# Design review of an antibody Fv against IspD

The antibody covered a surface formed by the target's N-terminal tail, two loop regions and one face of a helix, where lysines surrounded a small hydrophobic patch. The target was 2-C-methyl-D-erythritol 4-phosphate cytidylyltransferase (IspD) from Wigglesworthia glossinidia brevipalpis. All structures and effects on binding are a prediction model's presumably reasonable guesses, and none was measured.

Target sequence: MINHPEIIVIFPAAGIGKRMGYKYPKQYIKIKNKTILEHSISLFIDKIYVKKILIAINKKDYWFNKLSILKNKKINIVIGGKSRTESVISALKFVSKVDWVLVHDAVRPCLHKNDLNKLLKVINISPFGAILAAPIYDTVKKSYGNFISHTIKRNKLWRALTPQLFNLKILINCLKIITSKGEIITDESSALEKCGYKLNLVHGRSDNIKITYPEDLNFANFFINNIKE

Starting design: VH: QVQLVQSGAEVKKPGSSVKVSCKASGGTFSDYAMHWVRQAPGQGLEWIGYIIPIFGTAEYNQKFKDKATITADESTNTAYMELSSLRSEDTAVYYCAREGYESEGYLFDYWGQGTLVTVSS VL: DIQMTQSPSTLSASVGDRVTITCSASSSISDMHWYQQKPGKAPKLLIYAASSLESGVPARFSGSGSGTEFTLTISSLQPDDFATYYCQQYYSYPYTFGQGTKVEVK

The predicted pose of the binder on its target:
């Protein structure tokens, strides 16, 4: 009988733009001969406590089947939905026999193992879950059109990162409630918040960047060089 | 590269206890399972159990459940195995081994050098 | 518990011989490995997943089998190959090893 936690990891990766001019989704851009997606997955592959990895892809994804990582039997594909939330829900239909789920962005290739380990230790102290987060260092402004409305006091404000760790049953129930109400959320932790659950903040590194702009590729290339493994 | 260095040989009297250490360097410690395997003189290998340091929970072969206690200290990258109520049949070389994953299977990819525990009066 | 039974227990051979060691599992398994151990040394992984060679292992070593019957073969025995060989299942707890096969000079 296994006493340690068993975890399934979900990568929502179905966010492919439909505008002309895009050759392929940014998670398939290569850094050091591996795609951003492969870098984002690589930390989870060889962990005995990771039972399965579910990748939610677009129904018109032509690129995933070319990746050698597909040969790894921990890797499973599901067809995602129109939104991040729908893609996570689609993946959750294939999750069973575990108490915990991680959700990780397909375009965060710079995660350090020490951050992941700190997050996972929350299993010992919380029945609900936690997220990685980093402090906000810059002054935060609220806008009104193209003008500054006001400065938001930044103490106690955090940038939400991934992975995010959730109790499986609670996540499923909260996402079901949120979607039945037609509410829009930007990350999965918001669903638990709206259902009244208290999630832990785990202080993560600021270099756990989400690749969003072209210049982020240069940062990711540098940061990947500094990751052990 | 990963290296596992175990504590030195021990000579113990029946009824006493011993604590063997296994220090990992050159790689990650906390998120991989650390296993213990023993080999009595002239005998084969027996799996004792393992720990995943970040969770702090150990799993045991039922045969060793009341004999061995496996712990880990993340601050020193060291796993420990304590054997209690020693008897002469506990005389063996005790190995630590790190669990690795290749393709679709788990395996022991790095081994410590072994620690001889001799139990004699 | 899944029992792993090796045959033979001891094998006498000369350099250049083809050596075959078998391992039987008491029930069907999908994860099994072969290790080599020399006196005073820790076991060393040779073959994982029944048939895949570990990095740095000479091509004269091969593994085959599935289900309950597995074979380790050394196509042309070399002086460095005199050692004890263990099969191991890594399929279910408790993980178990065969009793070992000593390959010794004839």
């Amino acid at each position: 009988m296994i006493n340690h936690p068993e975890i399934i990891v979900i990568f929502p990766a179905a966010g492919i733009g439909k505008r002309m001019g895009y050759k392929y989704p940014k998670q398939y851009i290569k850094i050091k001969n591996k795609t951003i997606l492969e870098h984002s997955i690589s930390l989870f592959i060889d962990k005995i406590y990771v039972k399965k990895i579910l990748i939610a892809i677009n129904k018109k994804d032509y690129w995933f089947n070319k990746l050698s990582i597909l040969k790894n039997k921990k890797i499973n594909i599901v067809i995602g939905g129109k939104s991040r939330t729908e893609s996570v829900i689609s993946a959750l239909k294939f999750v069973s026999k575990v108490d915990w789920v991680l959700v990780h962005d397909a375009v965060r290739p710079c995660l350090h193992k020490n951050d992941l380990n700190k997050l996972l230790k929350v299993i010992n102290i919380s029945p609900f879950g936690a997220i990685l987060a980093a402090p906000i260092y810059d002054t935060v402004k609220k806008s009104y059109g193209n003008f500054i409305s006001h400065t938001i006091k930044r103490n106690k404000l955090w940038r939400a990162l991934t992975p995010q760790l959730f109790n499986l049953k609670i996540l499923i129930n909260c996402l079901k409630i949120i979607t039945s109400k037609g509410e829009i959320i930007t990350d999965e932790s918001s669903a638990l918040e709206k259902c009244g659950y208290k999630l832990n903040l785990v202080h993560g590194r600021s270099d756990n960047i989400k690749i969003t702009y072209p210049e982020d590729l240069n940062f990711a290339n540098f940061f990947i060089n500094n990751i052990k493994e | 590269q990963v290296q596992l260095v175990q504590s030195g040989a021990e000579v113990k009297k029946p009824g006493s206890s011993v604590k063997v250490s296994c220090k990992a360097s050159g790689g990650t410690f906390s998120d991989y399972a650390m296993h213990w395997v023993r080999q009595a003189p002239g005998q084969g290998l027996e799996w004792i159990g393992y720990i995943i340091p970040i969770f702090g929970t150990a799993e045991y072969n039922q045969k060793f459940k009341d004999k061995a206690t496996i712990t880990a200290d993340e601050s020193t990258n060291t796993a420990y195995m304590e054997l209690s109520s020693l008897r002469s049949e506990d005389t063996a070389v005790y190995y630590c081994a790190r669990e690795g994953y290749e393709s679709e299977g788990y395996l022991f990819d790095y081994w410590g050098q072994g620690t001889l525990v001799t139990v004699s009066s | 518990d899944i029992q792993m039974t090796q045959s033979p227990s001891t094998l006498s051979a000369s350099v250049g011989d083809r050596v075959t060691i078998t391992c039987s599992a008491s029930s069907s398994i999908s994860d099994m490995h072969w290790y080599q151990q020399k006196p005073g040394k820790a076991p060393k992984l040779l073959i994982y997943a029944a048939s895949s060679l570990e990095s740095g292992v000479p091509a004269r070593f091969s593994g085959s089998g599935s289900g309950t019957e597995f074979t380790l073969t050394i196509s042309s025995l070399q002086p460095d190959d005199f050692a004890t060989y263990y099969c191991q299942q890594y399929y279910s707890y408790p993980y178990t090893f065969g009793q070992g096969t000593k390959v010794e000079v004839k």

Numbering is sequential along each chain, with no antibody scheme applied. Antibody residues carry the label VH or VL, and unlabelled residues belong to the target.

## 1. VL Y91N, S92D and Y93W

Three adjacent CDR-L3 residues changed. VL Y93 had rested against I2, while the other two had no stable contact with the target. The mutant ranked worse than the starting design. It could not be placed reliably on the target, so the cause remained unclear.

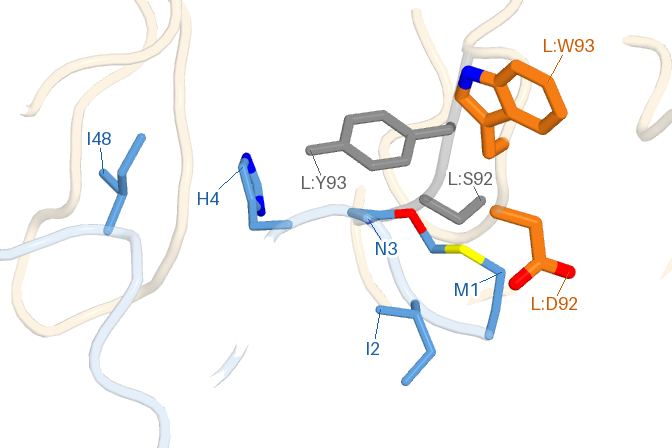
VL Y93W and VL S92D near M1, I2, N3, H4 and I48, with old side chains gray, new ones orange and target residues blue. The close-ups each come from a single predicted structure, whose polar contacts are dashed; the discussion ignores those that don't recur across predictions.

## 2. VH S103F and VL Y91N

VH S103 in CDR-H3 had only grazed N72, and VL Y91 had no lasting partner on the target. The predicted effect was negative. The modelled placement was too uncertain to show how the bulky phenylalanine was accommodated.

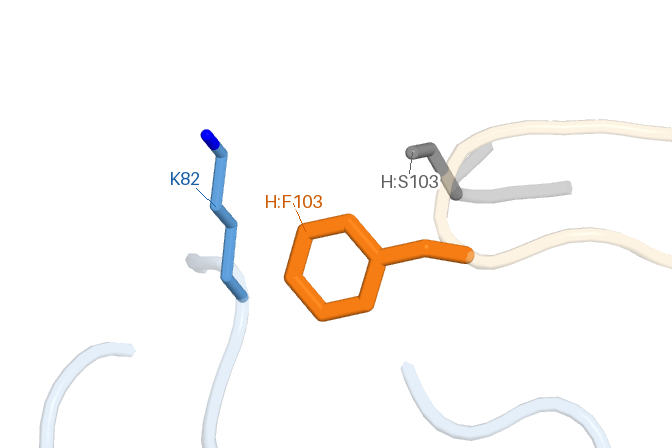
VH S103F near K82, with the old binder overlaid on the new pose.

## 3. VH G105D and VL Y91N

The same VL mutation was paired with an aspartate in CDR-H3, and neither original residue had consistently touched the target. Computed binding stayed about level, although no dependable binding geometry emerged. The starting design remained the current lead.

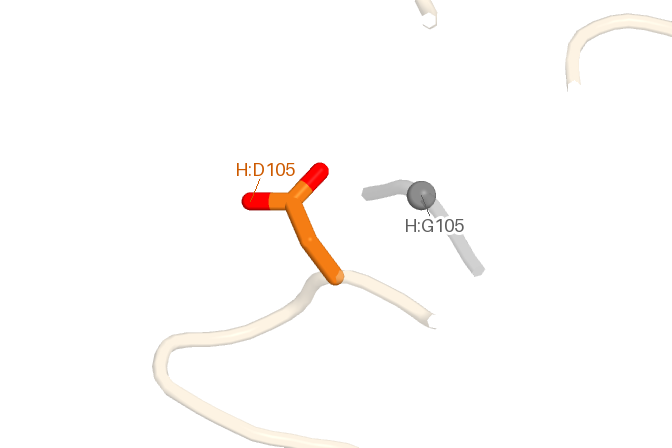
VH G105D, with no target residue close enough to draw.

## 4. VH E99L and VL Y91N

This time VL Y91N accompanied a leucine in place of VH E99, which had lain against I48. The mutant was expected to be a stronger binder, and both mutations entered the current lead.

The leucine kept the I48 contact, and VL N91 did not engage the target. VH Y101 reached I45, and hydrogen bonds formed from VH Y106 to the K47 backbone and from the VH A58 backbone to N3, while VH D31 left Y49. Removing a charge beside hydrophobic I48 may have helped, but an indirect effect of VL Y91N was also possible.

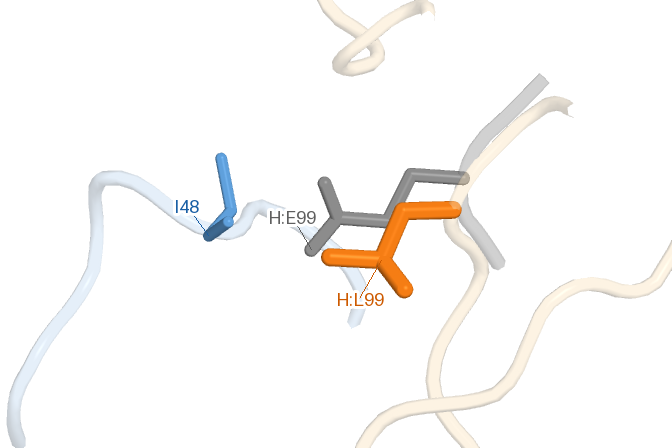
VH E99L beside I48.

## 5. VH S30N and L99E

VH S30 in CDR-H1 had brushed N117, and VH L99 had contacted I48. The mutant ranked about the same as the current lead and was not kept.

The antibody shifted, and the restored glutamate hydrogen-bonded to H4 while still touching I48. VH D31 gained a salt bridge to K113 but approached the like-charged D46, which lost its hydrogen bond from VH Y32. Gains and losses may have cancelled, and leucine did not appear essential.

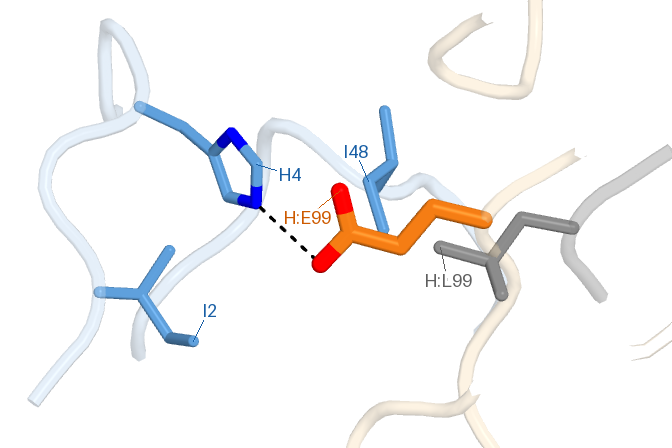
VH L99E with I2, H4 and I48.

## 6. VH T57I

VH T57 in CDR-H2 had made only glancing contact with N3 and H4. The predicted effect of isoleucine was neutral, so threonine stayed. The larger side chain settled against both residues, but the VH A58 backbone lost its hydrogen bond to N3, perhaps offsetting the added packing.

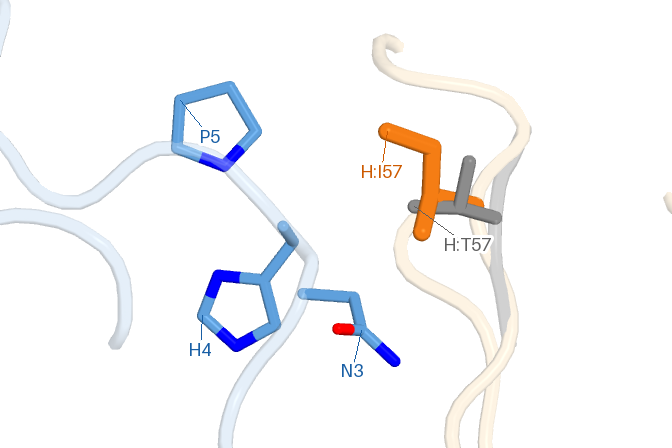
VH T57I beside N3, H4 and P5.

## 7. VH G105E

VH G105 had made no persistent target contact. With glutamate there, computed binding went up slightly, and the mutant became the current lead.

The glutamate found no steady partner either, but VH F55 now met L120, VH E59 packed against H4 and VH E104 touched N72. The small benefit was probably indirect, perhaps through a change in CDR-H3 shape once its flexible glycine was replaced.

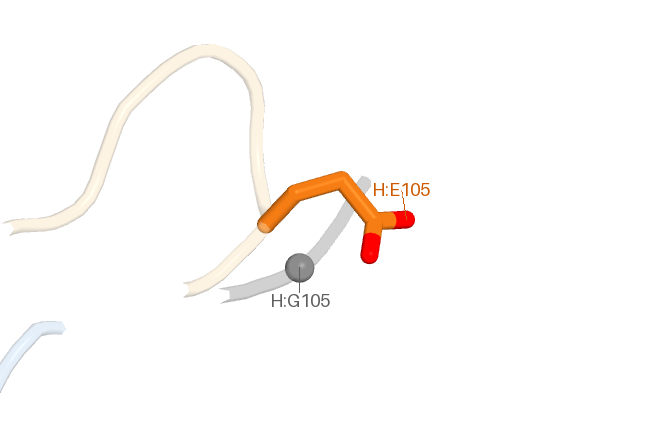
VH G105E, with the old binder overlaid on the new pose and no target residue near enough to draw.

## 8. VH T57I, L99E and E105G

In the current lead, VH T57 lay against N3 and H4, VH L99 touched I48, and VH E105 had no partner. The ranking hardly moved, and the mutations were dropped. All three positions kept their contact patterns, which again suggested that glutamate could substitute for leucine beside I48 in this setting.

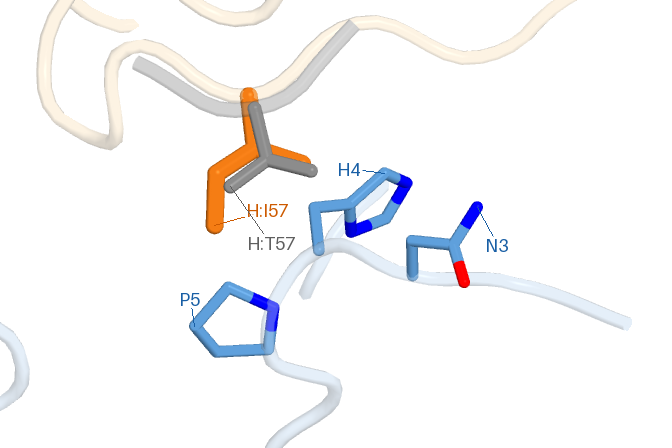
VH T57I with N3, H4 and P5.

## 9. VH D31I, F55L, T57L, L99F and Y106I

VH D31 had formed a salt bridge with K47, and VH F55 had covered P5, Y49 and L120. VH T57 had touched N3 and H4, while VH L99 and VH Y106 had contacted I48, the tyrosine also hydrogen-bonding to K74. Computed binding fell sharply.

No trustworthy complex was obtained. Isoleucines cannot supply the polar bonds to either lysine, a plausible cost, although no single mutation could be blamed.

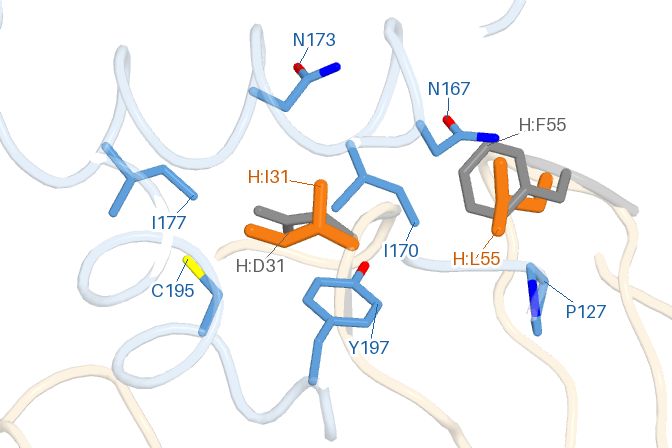
VH D31I and VH F55L with P127, N167, I170, N173, I177, C195 and Y197, the old binder overlaid on the new pose.

## 10. VH D31S, F55Q, E59N and Y101K

VH D31 had paired with K47, and VH F55 had sat on the hydrophobic patch. VH E59 had bonded to the backbone of N3 and H4, and VH Y101 had touched I45 and D46 and bonded to N72. The mutant was expected to be a far weaker binder.

Its position on the target was unresolved. Losing two aromatic rings and two acids, while adding a lysine near a lysine-rich surface, may have spoiled both packing and charge complementarity.

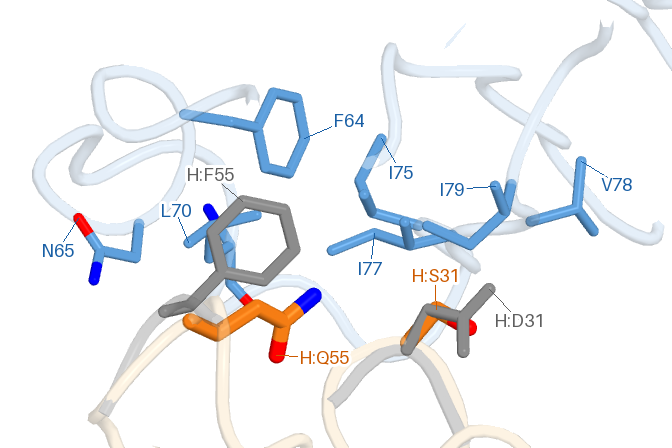
VH F55Q and VH D31S with F64, N65, L70, I75, I77, V78 and I79, the old binder overlaid on the new pose.

## 11. VH T57I, L99Q, E102T, S103G and E104S

VH T57 had contacted N3 and H4, VH L99 had met I48, and VH E104 had leaned on N72. The other two residues had no regular contacts. Together the mutations were predicted to stabilize the complex, and all five were carried forward.

VH I57 and VH Q99 retained the earlier contacts. VH S104 packed against K73 and hydrogen-bonded to its backbone, VH E105 gained a salt bridge to K73, and VH Y101 reached K74. Smaller residues may have let CDR-H3 fit this lysine pair more closely, though their individual contributions were not separated.

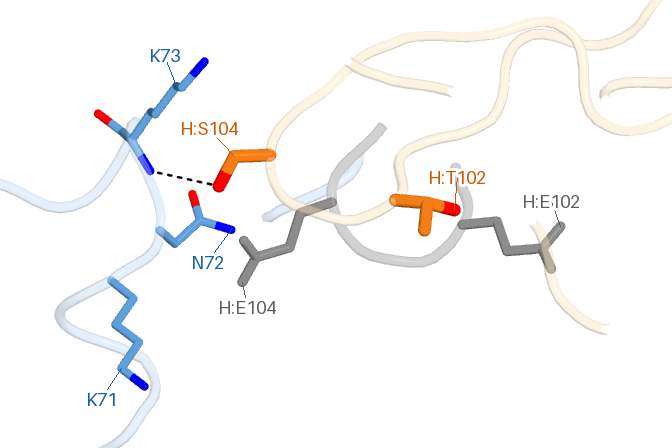
VH E104S and VH E102T near K71, N72 and K73.

## 12. VH I54L and Q99E

VH I54 had nestled among Y49, N117, L120 and K121, and VH Q99 had touched I48. This mutant ranked worse than the current lead.

Both replacements kept those contacts, but VH F55 lost L120 and VH S104 let go of K73. Either the altered branching or the new charge could have disturbed neighbouring residues.

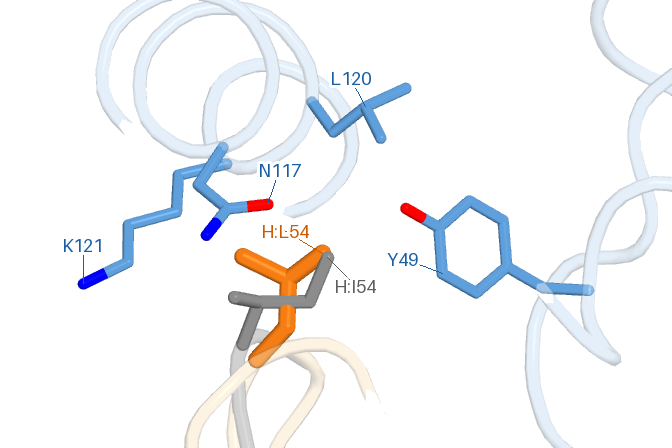
VH I54L among Y49, N117, L120 and K121.

## 13. VH I57Y, Q99E and T102E

VH I57 had rested on N3 and H4 and VH Q99 on I48, while VH T102 had no stable contact. The predicted effect was strongly negative.

The tyrosine additionally reached P5, and VL D31 gained a salt bridge to K73, but packing was lost between VH I52 and Y49 and between VH E59 and H4. The ring may have crowded CDR-H2, or the acids may have unsettled CDR-H3. The contacts alone did not explain so large a drop.

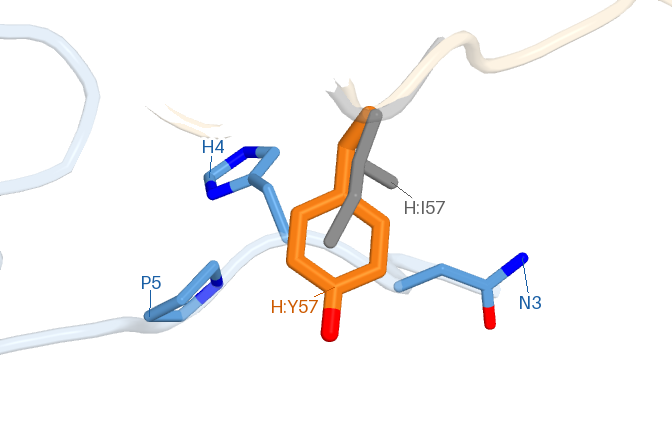
VH I57Y beside N3, H4 and P5.

## 14. VH I54L, VH E59Q and VL Y90H

VH I54 had contacted Y49, N117, L120 and K121. VH E59 had held I2 through H4 by packing and hydrogen bonds, and VL Y90 had no steady contact. The mutant ranked slightly better and became the current lead.

VH L54 kept the same neighbours, and VL H90 gained none. VH Q59 touched I2 and bonded to the backbone of M1 and N3, while VH A58 regained its backbone bond to N3 and VH Y50 reached I48. This altered grip on the tail may have helped. Since leucine was tolerated here, VH Q99E became the likelier cause of the decline in mutant 12.

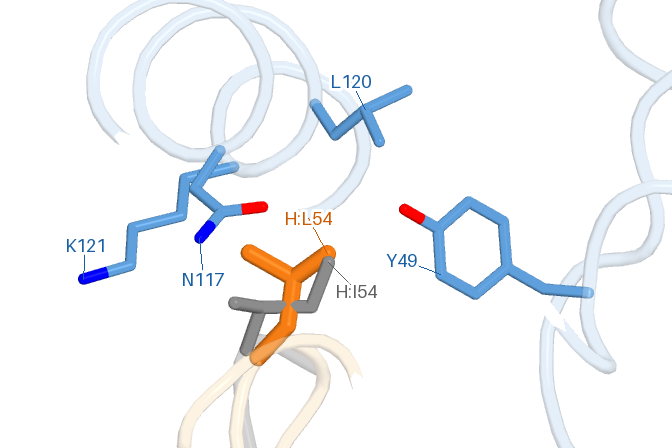
VH I54L with Y49, N117, L120 and K121.

## 15. VH Q59Y, VH G100S and VL S30D

VH Q59 had bonded to the backbone of M1 and N3, whereas VH G100 and VL S30 had no lasting contacts. The combination was predicted to destabilize the complex greatly and was discarded. No reliable arrangement was found, so lost bonds to the tail and strain from replacing the glycine remained conjectures.

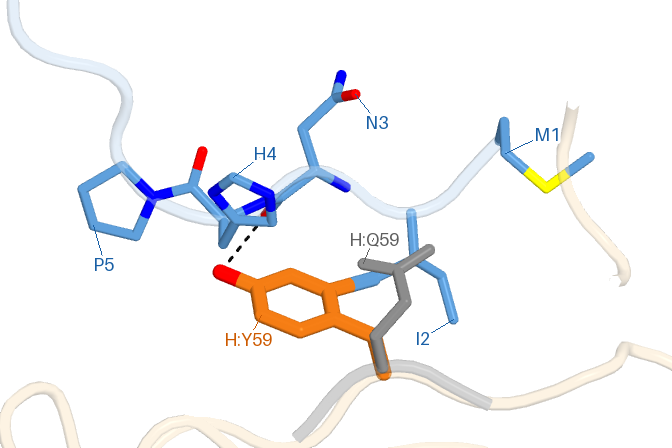
VH Q59Y near M1, I2, N3, H4 and P5.

## The final design and what the predictions favor

Mutant 14 was the best design overall and ranked far better than the start. Its VH mutations were I54L, T57I, E59Q, E99Q, E102T, S103G, E104S and G105E, and its VL mutations were Y90H and Y91N.

Final design: VH: QVQLVQSGAEVKKPGSSVKVSCKASGGTFSDYAMHWVRQAPGQGLEWIGYIIPLFGIAQYNQKFKDKATITADESTNTAYMELSSLRSEDTAVYYCARQGYTGSEYLFDYWGQGTLVTVSS VL: DIQMTQSPSTLSASVGDRVTITCSASSSISDMHWYQQKPGKAPKLLIYAASSLESGVPARFSGSGSGTEFTLTISSLQPDDFATYYCQQHNSYPYTFGQGTKVEVK

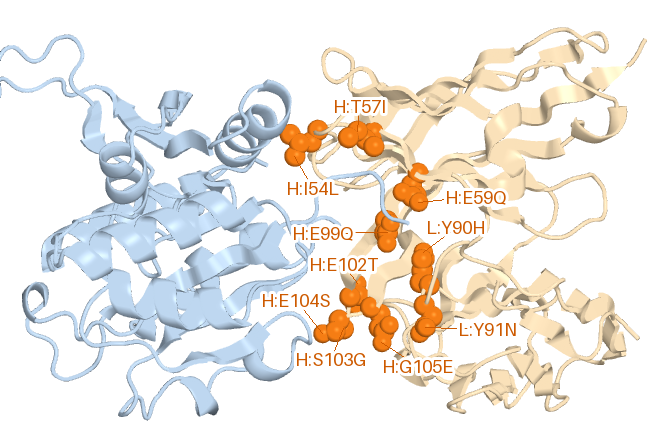
The final complex, with the target pale blue, the binder pale orange and side chains that differ from the start as orange spheres.

VH carried nearly all of the modelled interface. The predictions favor a hydrophobic centre, with VH I52, VH F55 and leucine or isoleucine at VH 54 covering I48, Y49 and L120. Along the tail, they favor glutamine or glutamate at VH 59 for backbone hydrogen bonds, and threonine or isoleucine at VH 57.

At the rim, they favor acids that can reach lysines: VH D31 for K47, VH E74 for K121 and VH E105 for K73. VH Y32, VH Y50, VH Y101 and VH Y106 supplied both packing and hydrogen bonds. The preferred CDR-H3 combined an uncharged VH 99 with small residues at VH 102 to 104.

The warnings all came from combined mutations and are therefore tentative. The predictions argue against stripping out the interface aromatics and the K47 salt bridge, placing tyrosine at VH 57 or VH 59, and returning glutamate to VH 99 once CDR-H3 has been remodelled.